# Fitting an antibody to a bacterial cupin domain

An arginine reached out from one strand of the target to meet aspartates on the starting antibody, while a nearby target glutamate faced antibody arginines. The target was an (S)-ureidoglycine aminohydrolase cupin domain-containing protein from Pseudomonadota. All structures and binding outcomes here were predicted, and none were measured.

Target: MTDASVSDISGIVDFAVATPELTHSKPAPDRLLAGTPEQKTRNFFSDSTGQFFAGTWESTPGKWRVRYAESEFCHILRGQVHIEDERGNGRTFQTGDSFVVPAGFIGTWHVKVPTLKLYAIFEAASK

Starting antibody Fv: VH: QVQLVQSGAEVKKPGASVKVSCKASGYEFILYDMHWVRQAPGQGLEWMGYIDPLLGVGKYNEKFKGKATMTSDTSASTAYMELSSLRSDDTAVYYCARTRVMLKRFTYWGQGTTVTVSS VL: DIVMTQSPSTLSASVGDRVTITCKASQSISNKLAWYQQKPGKAPKLLISDAKRLQSGVPSRFSGSGSGTEFTLTISSLQPDDFATYFCQQNYSYPWTFGQGTKLEIK

Predicted complex (target, then binder):
Amino acid sequence: MTDASVSDISGIVDFAVATPELTHSKPAPDRLLAGTPEQKTRNFFSDSTGQFFAGTWESTPGKWRVRYAESEFCHILRGQVHIEDERGNGRTFQTGDSFVVPAGFIGTWHVKVPTLKLYAIFEAASK
Amino acid sequence: QVQLVQSGAEVKKPGASVKVSCKASGYEFILYDMHWVRQAPGQGLEWMGYIDPLLGVGKYNEKFKGKATMTSDTSASTAYMELSSLRSDDTAVYYCARTRVMLKRFTYWGQGTTVTVSS
Amino acid sequence: DIVMTQSPSTLSASVGDRVTITCKASQSISNKLAWYQQKPGKAPKLLISDAKRLQSGVPSRFSGSGSGTEFTLTISSLQPDDFATYFCQQNYSYPWTFGQGTKLEIK
Repeated sequence: MTDASVSDISGIVDFAVATPELTHSKPAPDRLLAGTPEQKTRNFFSDSTGQFFAGTWESTPGKWRVRYAESEFCHILRGQVHIEDERGNGRTFQTGDSFVVPAGFIGTWHVKVPTLKLYAIFEAASK
Repeated sequence: QVQLVQSGAEVKKPGASVKVSCKASGYEFILYDMHWVRQAPGQGLEWMGYIDPLLGVGKYNEKFKGKATMTSDTSASTAYMELSSLRSDDTAVYYCARTRVMLKRFTYWGQGTTVTVSS
Repeated sequence: DIVMTQSPSTLSASVGDRVTITCKASQSISNKLAWYQQKPGKAPKLLISDAKRLQSGVPSRFSGSGSGTEFTLTISSLQPDDFATYFCQQNYSYPWTFGQGTKLEIK
């Protein structure tokens, strides 16, 4: 049974009505720096090349190390996160803020309060 | 053109150790975990664990803790997996493999390194 | 640990046949299941991710279905190139685990 064509309206993924699987996760223990964050992801869309993803993510408070092989667009629907690079320079983002974490970024995420975000992720296929 | 090129076949006696290498090219080595998977002759695949080359730490399947040690050399873009106190049931093909970020499936594989343990 | 059980262990079939391989998880793994094909002397090759998502370059005669605890890989019309061993793998939780494999042999 083939799915409907992505060229028509049924190929558009509407986050209000789609029912993606809910995934639970935690930062790896070796990357965890503070708290006991528990994360939930709803990945609404994955493109056919495995390069583009979009969905929602939420986490309870905590701090952990990150490294980005991907570029990630984030929009904070509610909450607050503080992101630092390896030199200790950082930015705080909160409800209503949008930002991109570019591929190559290494640092930390610190979720200050329960946070919910929209995301879009791009990971270039290796050439 | 991600490439994972492993060291050659090894024949060892029981009690010895062996260190398998996996040289990576075509991507930023420190931005991805390197996983190891084993396959005993005529058997299925077993996930052994991974090394995070940025932090120099890894996560091991409990079955292989104390048996396997995973390390990396970021300047050489090379991951290593060492097996200690070899026994005949350690005879297997050992693969390094890498996932994509969101697709945590083994998209890229080394060619495999056969380790044979015999008296 | 999540145990992945494949059936059958060995399957004999002819070119042109439709075959189905089943993989059962000991607990729900959502859609976090991949299928691999392996030919003798070669590394495994990823066929399907997230239970149903066909990898680029994999022929459309391969398809996957299922969620939760039971998953299937279907080959709609076998070709000579399809005789190999097939493995399922869950990536829902560590340790990641594979099914024991299904060897697909020519009848």

Numbering runs sequentially along each chain. Antibody residues are marked VH or VL, and unmarked residues belong to the target. Each mutant was compared with the parent sequence, the best design up to that point.

## VH p.Tyr32Glu/p.Val101Lys

VH Tyr32 lay against Ala69 and hydrogen-bonded to Glu123, while VH Val101 touched Glu70 and Glu123. For this pair, predicted binding suffered badly, and the parent sequence stayed. No reliable pose emerged, so the contacts offered no explanation, though new charges beside Glu123 may have been hard to accommodate.

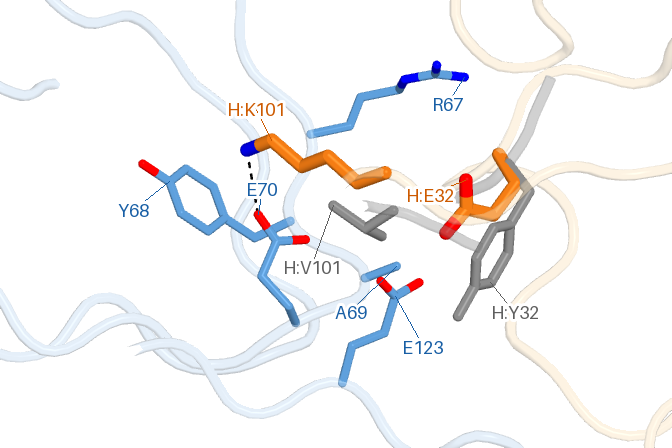
VH p.Tyr32Glu/p.Val101Lys near Ala69, Glu70 and Glu123, with old side chains gray, new ones orange and target residues blue. Throughout, dashed lines are the polar contacts of just the one model drawn; only those that persist from model to model count as bonds in the text.

## VH p.Asp52Glu/VL p.Arg53Thr

VH Asp52 formed salt bridges with Arg31 and Arg67, the arginine of the opening. VL Arg53 hydrogen-bonded to the backbone of Asp47 and Ser48. When introduced together, these mutations impaired predicted binding and were dropped. VH Glu52 kept the bridges, but its longer side chain came near Asp30, probably inviting repulsion. VL Thr53 only grazed Ser48.

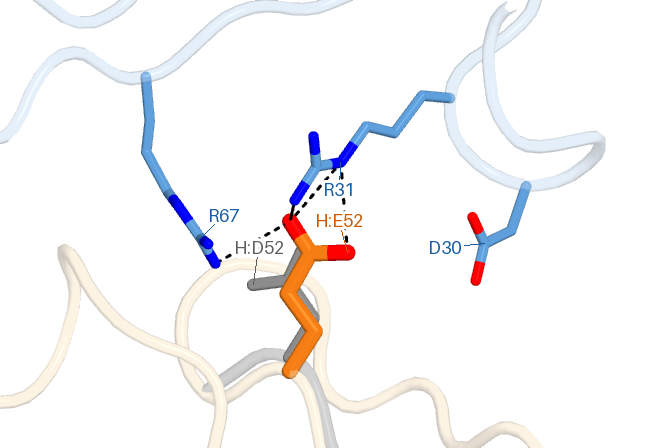
VH p.Asp52Glu beside Asp30, Arg31 and Arg67.

## VH p.Met102Leu/VL p.Asn31Tyr

VH Met102 rested on Phe53 and Ile121, and VL Asn31 on Glu21. With these mutations, the modelled association seemed to deteriorate sharply, and neither was kept. VH Leu102 reached the same partners, but VL Tyr31 hardly met Glu21, and VH Val101 lost Glu70. Branched leucine may have shifted the loop, although these small changes explained the large loss poorly.

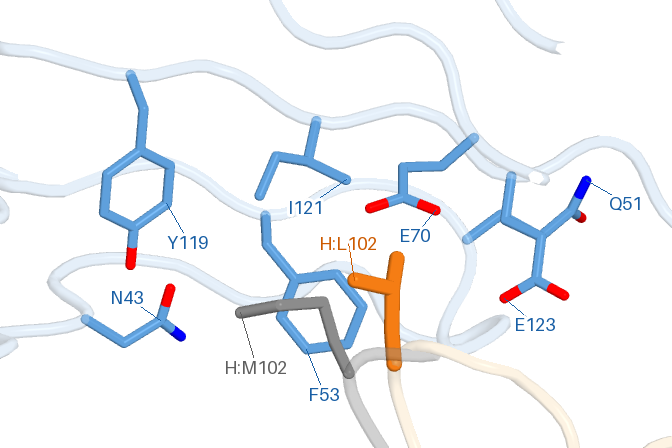
VH p.Met102Leu near Phe53, Tyr119 and Ile121.

## VH p.Lys104Gly/VL p.Ser30Tyr

VH Lys104 had no stable contact, whereas VL Ser30 hydrogen-bonded to Glu21. This mutant was one to drop, predicted to bind worse. VL Tyr30 traded Glu21 for Leu22, Thr23 and His24, while hydrogen bonds from VH Ile30 to Arg67 and from VH Arg100 to the Glu123 backbone disappeared. Glycine may have loosened CDR-H3, the third VH binding loop.

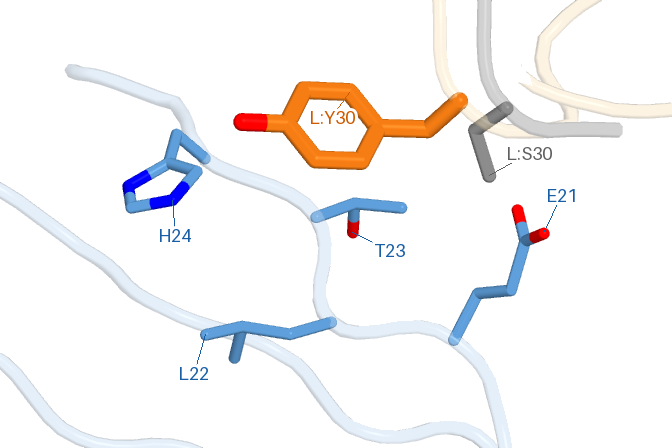
VL p.Ser30Tyr alongside Glu21, Leu22, Thr23 and His24.

## VH p.Arg100Ile/VL p.Arg53Leu

VH Arg100 formed a salt bridge with Glu123 and bonded to the backbone of Thr49, Gly50 and Glu123. VL Arg53 held the neighboring backbone. Here predicted binding suffered, and the parent sequence stood. VH Ile100 still touched Glu123 and VL Leu53 touched Ser48, but hydrocarbon side chains cannot hydrogen-bond. Losing the polar network around Glu123 was the likely cost.

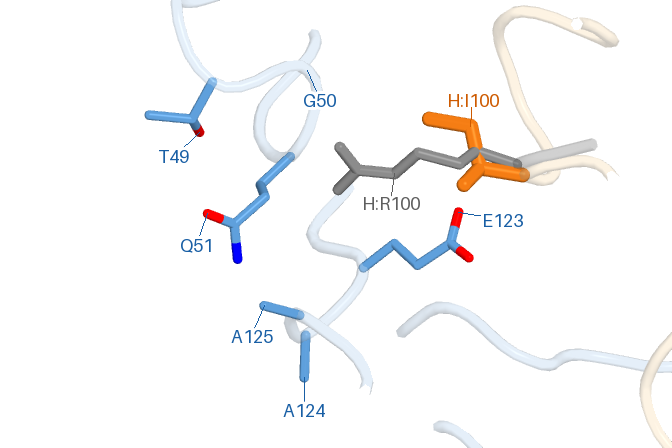
VH p.Arg100Ile near Thr49, Gly50 and Glu123.

## VH p.Met102Trp/VL p.Arg53Tyr

VH Met102 covered the hydrophobic Phe53 and Ile121, and VL Arg53 reached Asp47 and Ser48. Once introduced, the aromatic pair weakened computed binding and was discarded. VH Trp102 spread onto Thr41, Asn43 and Tyr119 as well, while VL Tyr53 lost steady contact. The wider footprint apparently did not make up for a poorer fit or the missing hydrogen bonds.

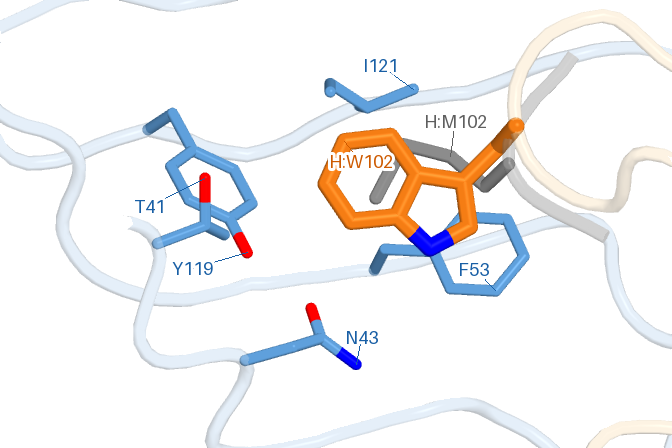
VH p.Met102Trp with Thr41, Asn43, Phe53, Tyr119 and Ile121.

## VH p.Val101Tyr/p.Met102Phe

VH Val101 sat against Glu70 and Glu123, next to VH Met102 on the hydrophobic patch. With rings at both positions, the predicted association seemed to deteriorate greatly, so the parent sequence remained. VH Tyr101 extended along Arg67 through Glu70, and VH Phe102 added Asn43 and Tyr119. The contacts alone did not explain the loss, though crowding was plausible.

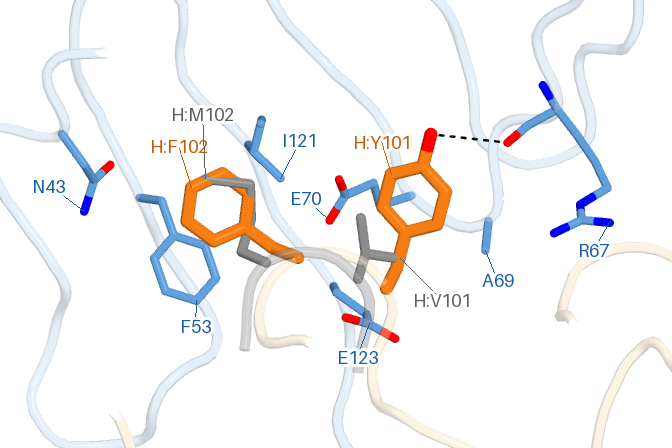
VH p.Val101Tyr/p.Met102Phe near Phe53, Arg67, Glu70 and Ile121.

## VH p.Glu28Arg/p.Val57Thr

VH Glu28 had no lasting partner, and VH Val57 leaned on Asp30. This mutant was a keeper, predicted to bind better, and became the parent sequence. VH Thr57 preserved the packing and added a hydrogen bond to Asp30, while VH Arg28 brushed Gly104. A hydroxyl on a valine-sized side chain plausibly suited the carboxylate, but the charge reversal could also have contributed.

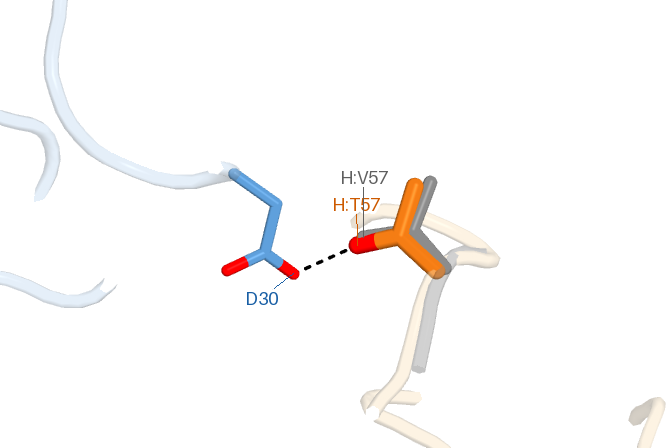
VH p.Val57Thr beside Asp30.

## VH p.Arg105Ser/VL p.Asn91Lys

Neither VH Arg105 nor VL Asn91 consistently touched the target. For these mutations, predicted binding improved, and both were carried forward. The replacements made no steady contact either, yet VH Arg100 gained Ala125 and recovered a bond to the Thr49 backbone, and VH Met102 reached Tyr119. The benefit was probably indirect, through the way CDR-H3 settled.

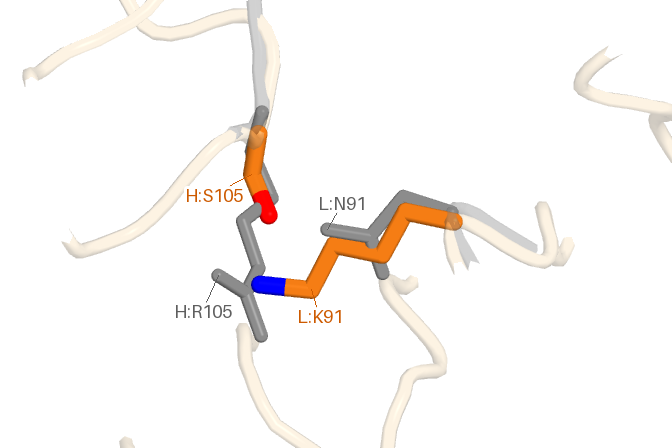
VH p.Arg105Ser/VL p.Asn91Lys, with no target residue close enough to draw.

## VH p.Asp33Trp/p.Asp52Tyr/p.Val101Arg

VH Asp33 and VH Asp52 each paired with Arg31 and Arg67, and VH Val101 adjoined Glu70 and Glu123. When introduced, the trio severely impaired predicted binding and was rejected. No dependable pose was found. Replacing the arginines' acidic partners with bulky rings was a likely cause, as was putting a long side chain in valine's place.

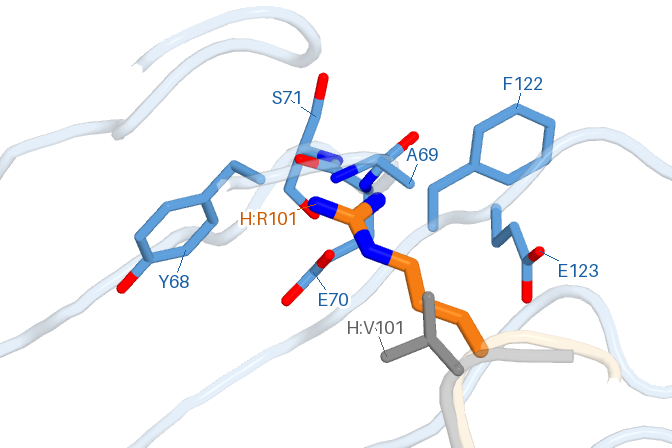
VH p.Val101Arg laid onto the earlier design's pose, near Ala69, Glu70 and Glu123.

## VL p.Ser30Leu/p.Asn31Ser/p.Arg53Leu

VL Ser30 bonded to Glu21, VL Asn31 by now lacked a steady contact, and VL Arg53 still held the backbone of Asp47 and Ser48. With these mutations, the modelled association seemed to improve, giving a new parent sequence. VL Ser31 hydrogen-bonded to Glu21 through backbone and side chain, perhaps taking over from VL Leu30, which only skimmed the target. VL Leu53 rested on Ser48, suggesting that the arginine's hydrogen bonds were dispensable.

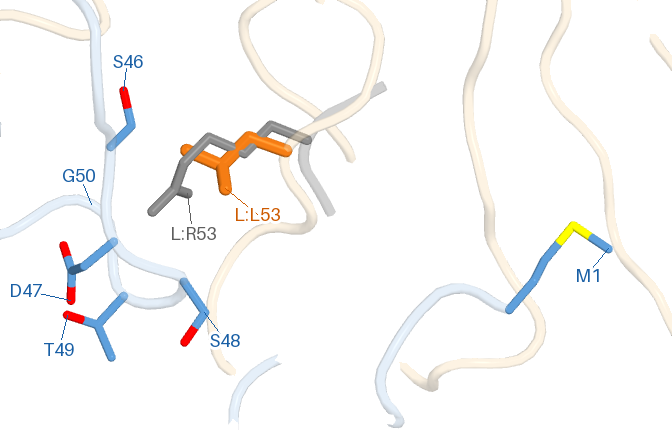
VL p.Arg53Leu near Asp47, Ser48 and Thr49.

## VH p.Thr57Ser/p.Tyr108Asn

VH Thr57 hydrogen-bonded to Asp30, and VH Tyr108 to the Ser126 backbone. This mutant brought no predicted gain or loss and was not adopted. VH Ser57 kept the bond, suggesting that either hydroxyl could serve. VH Asn108 scarcely reached Ser126, and VH Arg98 lost its bridge to Glu123, losses perhaps offset by VH Leu55 meeting Asp30.

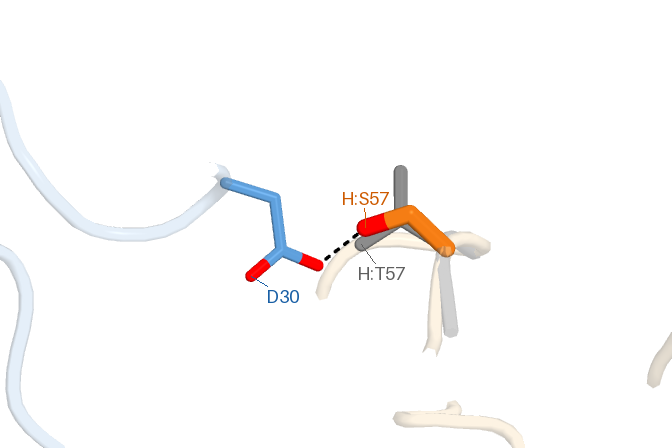
VH p.Thr57Ser beside Asp30.

## VH p.Ile30Leu/p.Tyr50Phe

VH Ile30 bonded to Arg67 through its backbone, and VH Tyr50 grazed Ala28. In this case predicted binding was essentially unaffected, and the parent sequence stayed. VH Leu30 touched Arg67 only lightly, VH Phe50 had no stable partner, and VH Leu55 picked up Asp30. These conservative swaps apparently disturbed little that mattered.

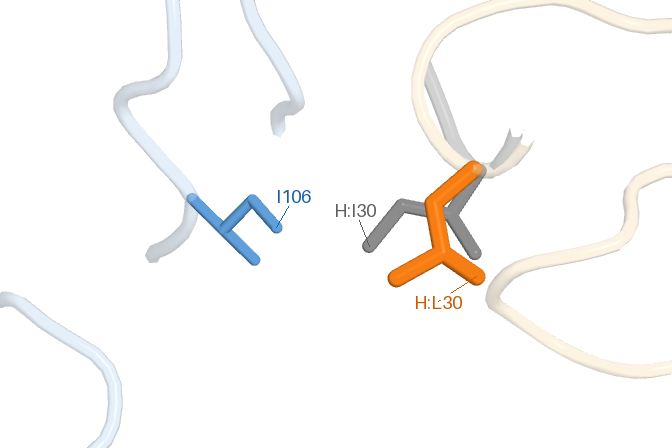
VH p.Ile30Leu near Ile106.

## VH p.Gly58Tyr/VL p.Leu30Val

VH Gly58 had faint contact with Asp30, as did VL Leu30 with Glu21 through Thr23. Introducing this pair impaired computed binding, and it was set aside. VH Tyr58 gained no closer contact, VL Val30 settled against Glu21, and VL Lys32 lost its hydrogen bond to Thr23. That loss, or giving up glycine's backbone freedom, might have been responsible.

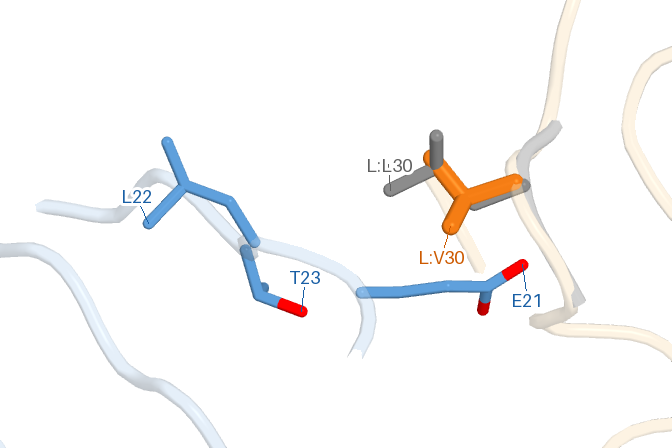
VL p.Leu30Val alongside Glu21, Leu22 and Thr23.

## VH p.Tyr32Ile/p.Asp33Gly/VL p.Leu53Phe

VH Tyr32 engaged Ala69 and Glu123, VH Asp33 bridged to Arg31 and Arg67, and VL Leu53 touched Ser48. With these mutations, the predicted association seemed to deteriorate steeply, and none was retained. Both VH positions lost their hold, and VH Leu31 lost its backbone bond to Arg67. VL Phe53 added Met1, Asp47 and Gly50, but this packing probably could not replace the polar contacts.

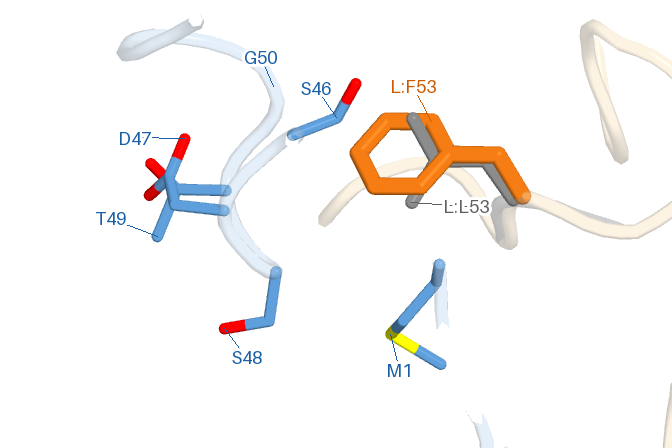
VL p.Leu53Phe near Met1, Asp47, Ser48 and Gly50.

## The resulting design

The best design combined VH p.Glu28Arg/p.Val57Thr/p.Arg105Ser with VL p.Ser30Leu/p.Asn31Ser/p.Arg53Leu/p.Asn91Lys, and was predicted to bind far better than the starting antibody.

Final sequence: VH: QVQLVQSGAEVKKPGASVKVSCKASGYRFILYDMHWVRQAPGQGLEWMGYIDPLLGTGKYNEKFKGKATMTSDTSASTAYMELSSLRSDDTAVYYCARTRVMLKSFTYWGQGTTVTVSS VL: DIVMTQSPSTLSASVGDRVTITCKASQSILSKLAWYQQKPGKAPKLLISDAKLLQSGVPSRFSGSGSGTEFTLTISSLQPDDFATYFCQQKYSYPWTFGQGTKLEIK

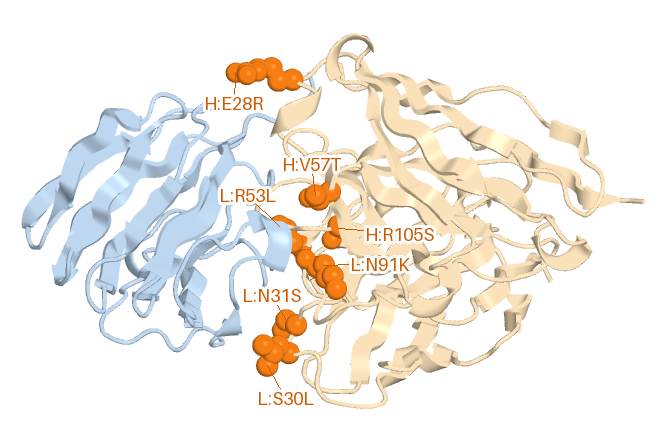
The final complex, with the target pale blue, the antibody pale orange and side chains that differ from the start as orange spheres.

## What this target wants

The predictions favored keeping a charge-matched core: short acidic side chains at VH 33 and VH 52 for Arg31 and Arg67, and VH Tyr32 and VH Arg100 for Glu123. Beside it, they favored compact valine at VH 101 and flexible methionine at VH 102, the latter over Phe53, Tyr119 and Ile121.

Predicted gains came outside that core, in designs with a small hydroxyl side chain at VH 57 for Asp30 and at VL 31 for Glu21, and with serine at VH 105 and lysine at VL 91 away from direct contact. Leucine sufficed at VL 53. Because mutations always came in groups, each individual preference remained an inference.

The predictions argued against removing the core's charges, lengthening an acid toward Asp30, or putting bulky or charged side chains at VH 101 and rings at VH 102. Aromatic replacements often touched more of this target in mutants that were nonetheless predicted to bind worse.